Fitting a nanobody to an OmpR/PhoB-type domain

How does a binder cover a surface where greasy side chains lie among charged and polar ones? Burying hydrocarbon is rewarding, but burying a charge without a partner is costly. That is the problem posed by this site on an OmpR/PhoB-type domain-containing protein from Enterobacterales.

Target sequence: MENGLFGFIIDDDIQFDIANKRLTRISAVFPERSMIVGAVALNDVMVRFLKCLLTRVSKGEHTVSKETFLKEVWEDHNLVASSQQLWKTIRELKFKLTSIGLNQDFIINVGKVGYSLKIHTVTPLFYRLIS

Starting nanobody (VHH): QVQLVESGGGLVQPGGSLRLSCAASRSISGAFVMGWYRQAPGKERESVASHFLTGRTEYADSVKGRFTISRDNAKNTVYLQMNSLKPEDTAVYYCTTVYLGSREQSWGQGTQVTVSS

Residues are numbered sequentially along each chain, with no antibody numbering scheme. Every structure and outcome here is a computed prediction, and none is a laboratory measurement. Each candidate adds one mutation to the running best, initially the starting nanobody, and is compared with it.

Does R56G in CDR2 strengthen predicted binding? No, it weakens it greatly. The binder's R56 forms a salt bridge with the target's D12 and rests against it. Glycine offers neither charge nor side chain, and the model finds no reliable arrangement for the complex, suggesting that this pairing is an anchor.

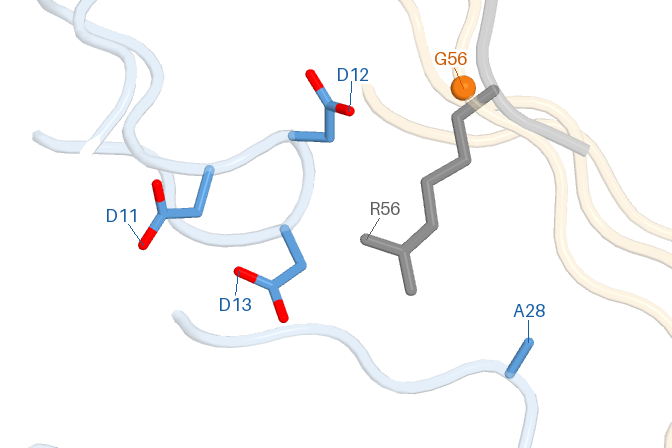
R56G near target D11, D12, D13 and A28, with the old side chain gray, the new one orange and target residues blue. Only one of the repeated predictions is pictured each time, with dashes for its possible hydrogen bonds; the text goes by what most predictions agree on, which may be fewer bonds.

A quick check on T96V in CDR3: predicted gain, loss or wash? A wash. Threonine and valine are similar in shape, and both touch the target's M35, while the binder's Q105 loses its packing against that methionine. The hydroxyl appears dispensable, and the running best stays.

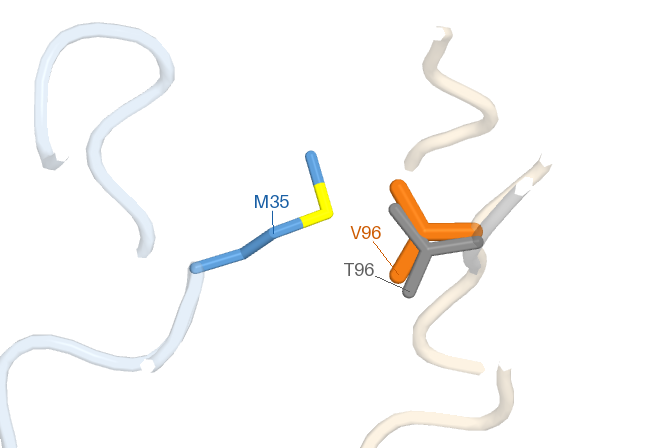
T96V beside target M35.

Does S102Y in CDR3 make the modelled binder hold the target better? No, binding stays about the same. Tyrosine, like serine, only grazes the target's R22. The binder's S29 gains a hydrogen bond to the backbone of target S131, without evident benefit.

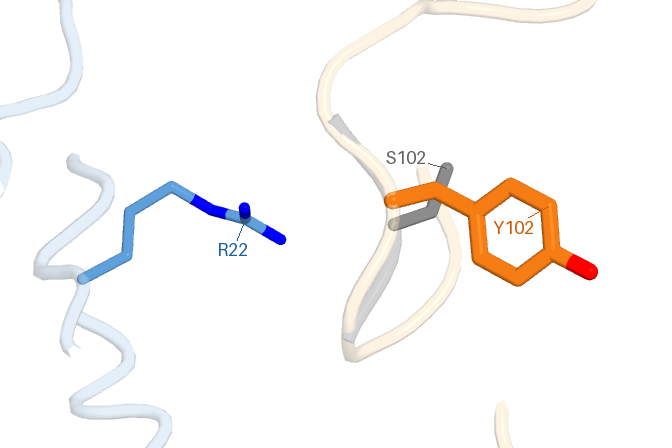
S102Y beside target R22.

True or false: F32S in CDR1 is predicted to favor binding? False; it strongly disfavors it. The binder's F32 nestles among target I9, D12, D13, I14, Q15 and I26. Serine is probably too small and polar to fill that space, and no dependable pose emerges.

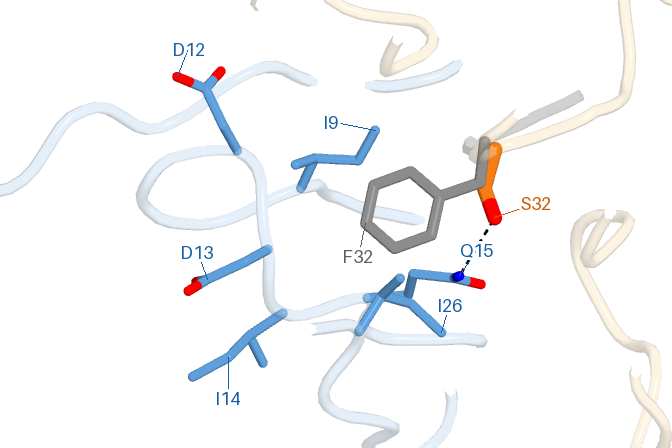
F32S among target I9, D12, D13, I14, Q15 and I26.

Could you say whether F32T is favorable in the prediction? It is unfavorable. Threonine touches target I9 and hydrogen-bonds to Q15, but gives up the ring's contacts with D12, D13, I14 and I26. The binder's G101 also trades its backbone bond to target Q15 for one to D17. The new polar contacts apparently cannot repay the lost packing.

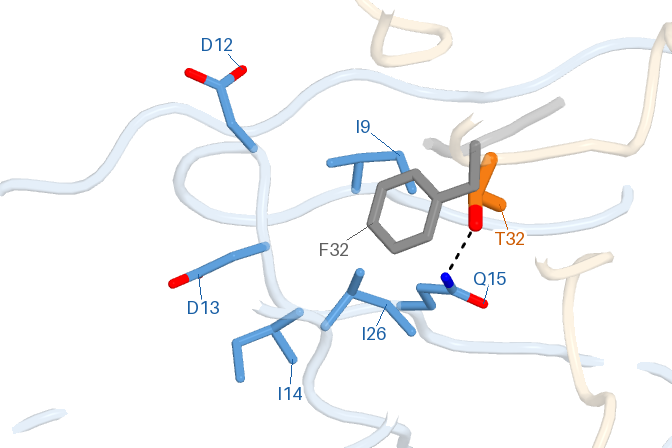
F32T among target I9, D12, D13, I14, Q15 and I26.

Does R56M strengthen computed binding? No, binding becomes far weaker. Methionine keeps much of arginine's length but cannot form the salt bridge to target D12, and the model cannot place this candidate with confidence. Together with glycine, it points to the positive charge as what matters.

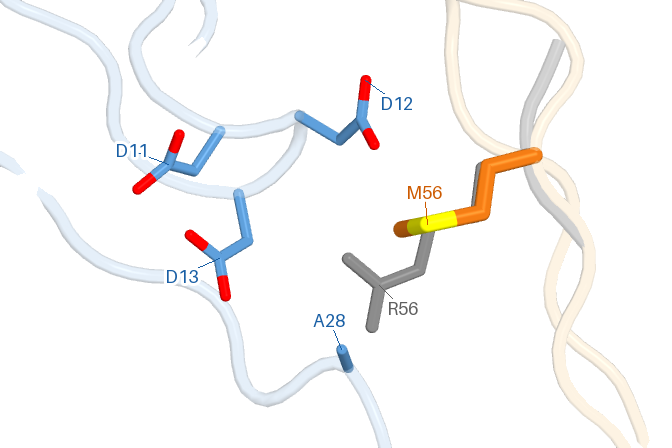
R56M laid onto the earlier design's pose, near target D11, D12, D13 and A28.

Is T54I in CDR2 a predicted gain, loss or wash? A large loss. The binder's T54 touches target I9 and D12 and hydrogen-bonds to the latter. Isoleucine yields no trustworthy pose, plausibly because it removes the hydroxyl and puts extra hydrocarbon beside a carboxylate.

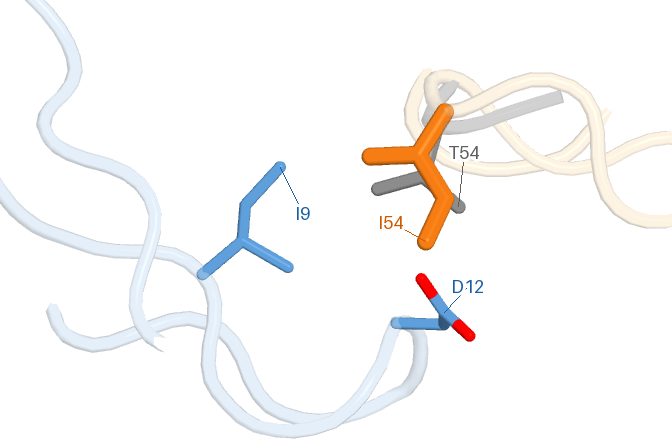
T54I laid onto the earlier design's pose, near target I9 and D12.

Does F52E in CDR2 make the modelled binder bind better? No, it binds much worse. The binder's F52 lies against target D13, I26 and A28, whereas the glutamate candidate has no convincing placement. A negative charge probably suits neither the nonpolar residues nor the aspartate.

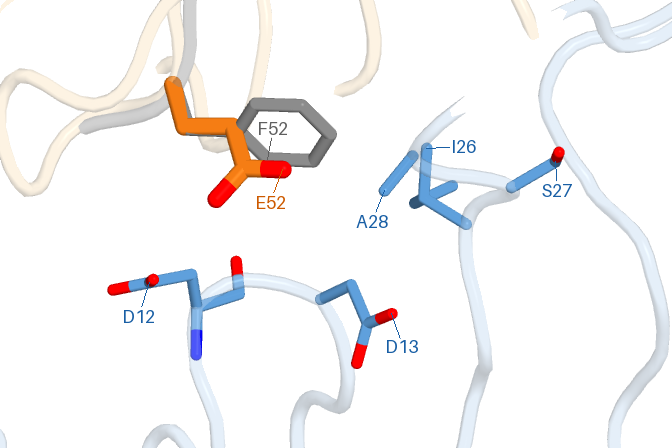
F52E laid onto the earlier design's pose, near target D12, D13, I26 and A28.

True or false: L53F in CDR2 is expected to favor binding? True. Leucine touches target I9, and phenylalanine keeps that contact while also reaching L125. The larger ring seems to cover more of this hydrophobic patch. L53F is carried forward in the running best.

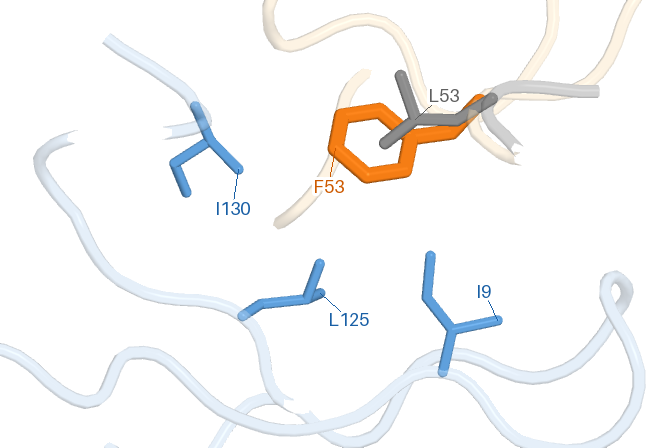
L53F near target I9, L125 and I130.

Would F32L be a favorable mutation in the model? No, it is unfavorable. Leucine retains target I9, Q15 and I26 but loses D12, D13 and I14. Nearby, binder F52 parts from target I26 and binder F53 from I9, although the framework gains contact with target F30. Hydrophobicity alone seems insufficient without the ring's shape.

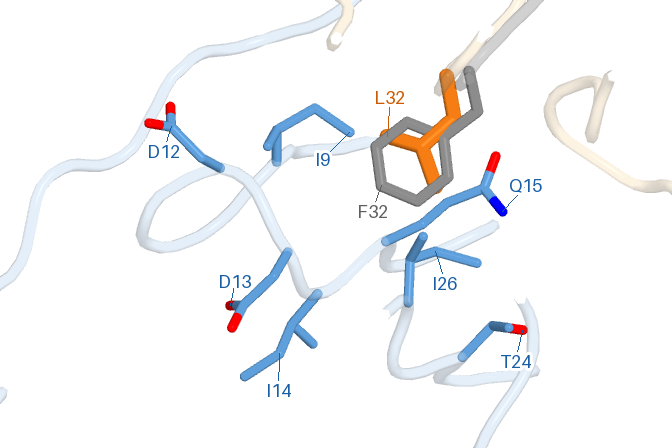
F32L among target I9, D12, D13, I14, Q15 and I26.

Does R103I in CDR3 strengthen predicted binding? Yes, it does. Both side chains lie against the target's R22, but isoleucine brings no positive charge, so relief of repulsion is a likely reason. Binder L100 also gains contact with target I9. The improvement comes even though binder E44 loses its salt bridge to target R33 and ends up near the like-charged E32. R103I joins L53F in the running best.

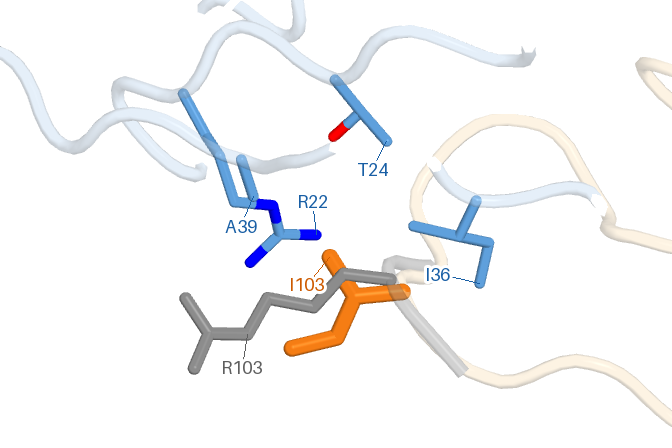
R103I near target R22, T24, I36 and A39.

Gain, loss or wash for L100G in CDR3, as computed? A heavy loss. The binder's L100 sits among target F6, I9, Q15, L125 and I130, a largely hydrophobic cluster. Glycine would leave that space empty and may loosen the loop, and the model settles on no credible complex.

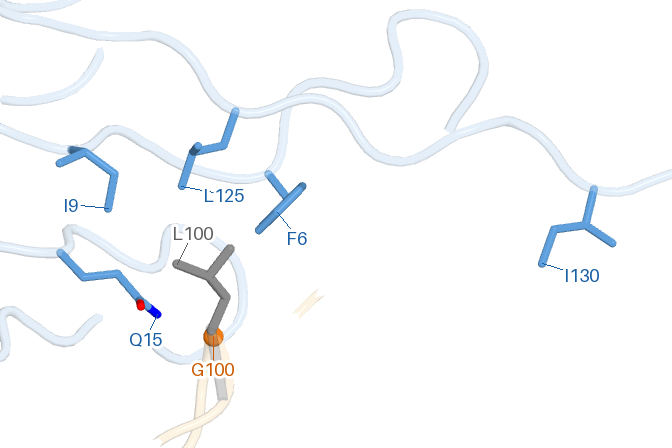
L100G among target F6, I9, Q15, L125 and I130.

Does G35T in CDR1 improve predicted binding? No, the candidate binds worse. Glycine hardly reaches the target's M35, while threonine presses against it. However, binder F32 loses target I14 and Q15, and binder V33 loses I26. The added bulk may nudge CDR1 away from more valuable contacts.

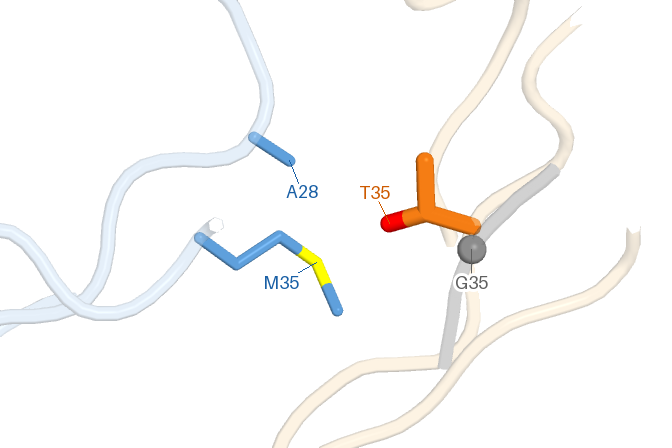
G35T near target A28 and M35.

True or false: S102G would favor modelled binding? False; binding is essentially unaffected. Serine and glycine both just brush target Q15 and R22, so there is apparently little to lose by removing the side chain.

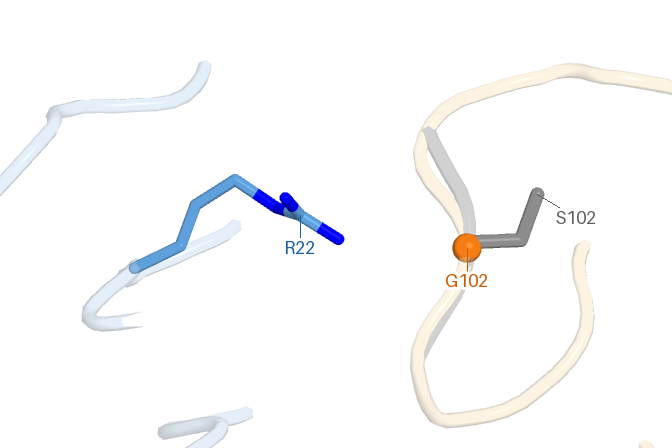
S102G beside target R22.

May I ask whether L100Y is predicted to be favorable? It is strongly unfavorable. Tyrosine keeps target I9 and Q15 but loses F6, L125 and I130, and binder F52 comes away from target D13 and I26. A few new contacts elsewhere do not compensate. A long ring with a polar tip seems a poor fit where leucine sits well.

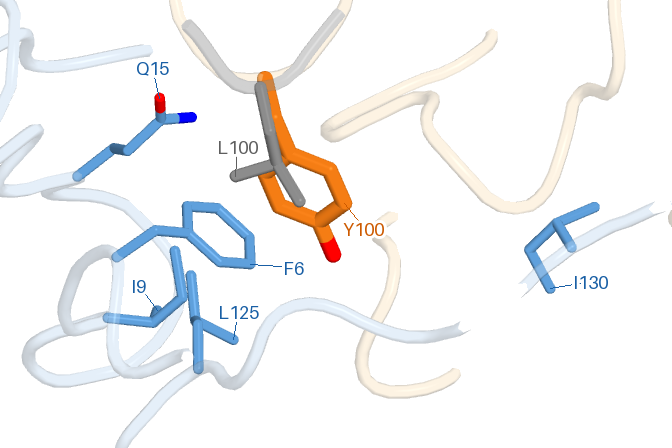
L100Y among target F6, I9, Q15, L125 and I130.

Does S102T strengthen computed binding? No, it stays about level. Threonine skims target Q15 and R22 as serine does, and a new hydrogen bond from binder S47 to the backbone of target A28 brings no clear advantage. Position 102 appears to lie at the margin of the interface.

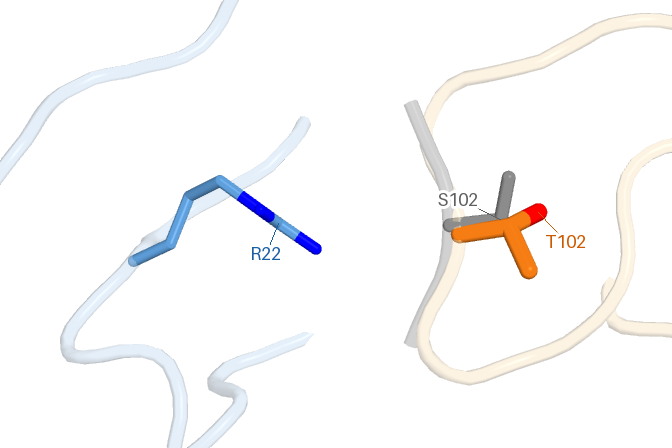
S102T beside target R22.

And F32Y: a predicted gain, loss or wash? A loss. Tyrosine keeps target I9 and I26 and hydrogen-bonds to the backbone of D12 and D13, but no longer lies against I14 or Q15. Binder R56 also loses its salt bridge to target D12. Making room for the hydroxyl may disturb the acidic loop that CDR2 holds.

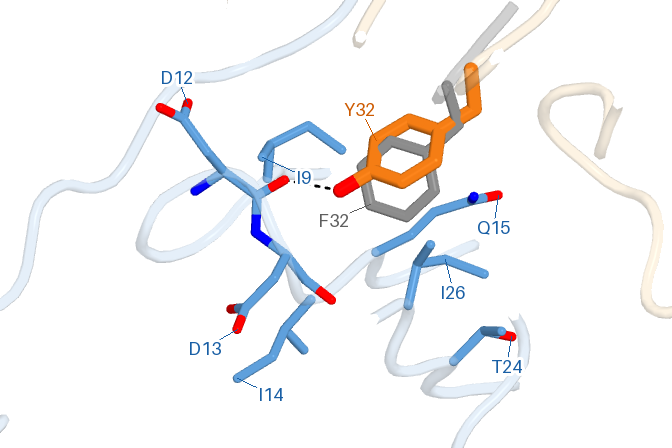
F32Y among target I9, D12, D13, I14, Q15 and I26.

Does T54S make the modelled binder bind better? Yes, binding goes up. Serine gives up threonine's packing against target I9 and D12, but keeps the hydrogen bond to D12 and adds another through its own backbone. Binder Y99 also gains a backbone bond to target Q15, while a few packing contacts shift. Dropping the methyl may let CDR2 settle closer to the aspartate, which fits the poor showing of isoleucine. T54S is carried forward.

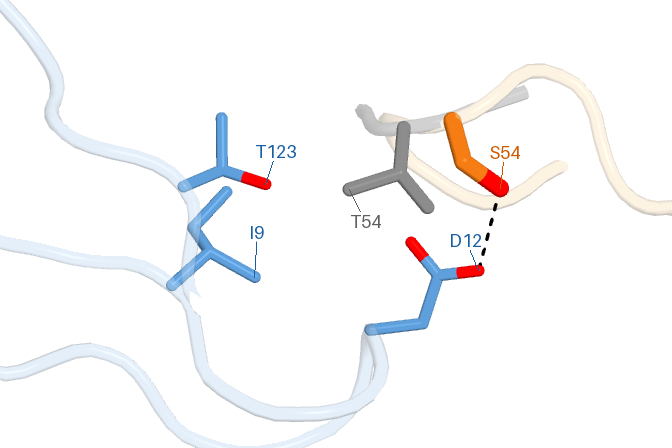
T54S near target I9, D12 and T123.

The best design overall combines L53F, R103I and T54S. It is predicted to bind far better than the start, with a confidently modelled interface.

Final nanobody: QVQLVESGGGLVQPGGSLRLSCAASRSISGAFVMGWYRQAPGKERESVASHFFSGRTEYADSVKGRFTISRDNAKNTVYLQMNSLKPEDTAVYYCTTVYLGSIEQSWGQGTQVTVSS

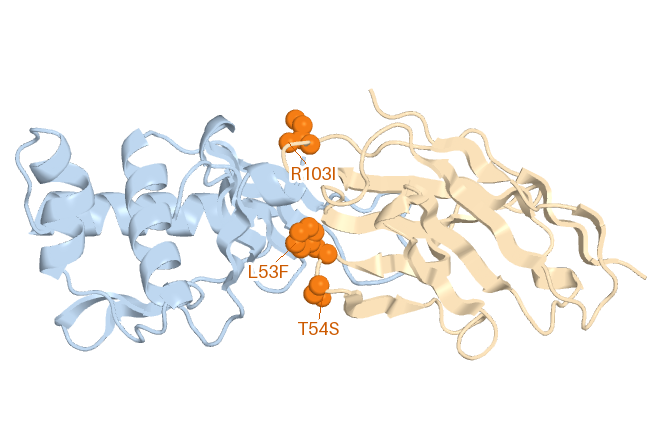
The final complex, with the target pale blue, the binder pale orange and the side chains changed by L53F, T54S and R103I as orange spheres.

What does this target want from a binder? The predictions favor well-fitted hydrophobic side chains: phenylalanine at binder position 32, between target I9, I26 and the D12 to Q15 stretch; leucine at 100, against target F6, I9, L125 and I130; and phenylalanine at both 52, over target I26 and A28, and 53, bridging target I9 and L125. For target D12, they favor arginine at binder 56 and a small hydroxyl side chain at 54, with serine ahead of threonine. Beside target R22, uncharged isoleucine at binder 103 is preferred to arginine.

The predictions disfavor shrinking binder residues 32 or 100, or swapping either for tyrosine. They also argue against removing the charge at 56, a bulky hydrocarbon at 54, an acid at 52 and threonine in place of glycine at 35. Binder positions 96 and 102 tolerate the mutations tried but gain nothing from them.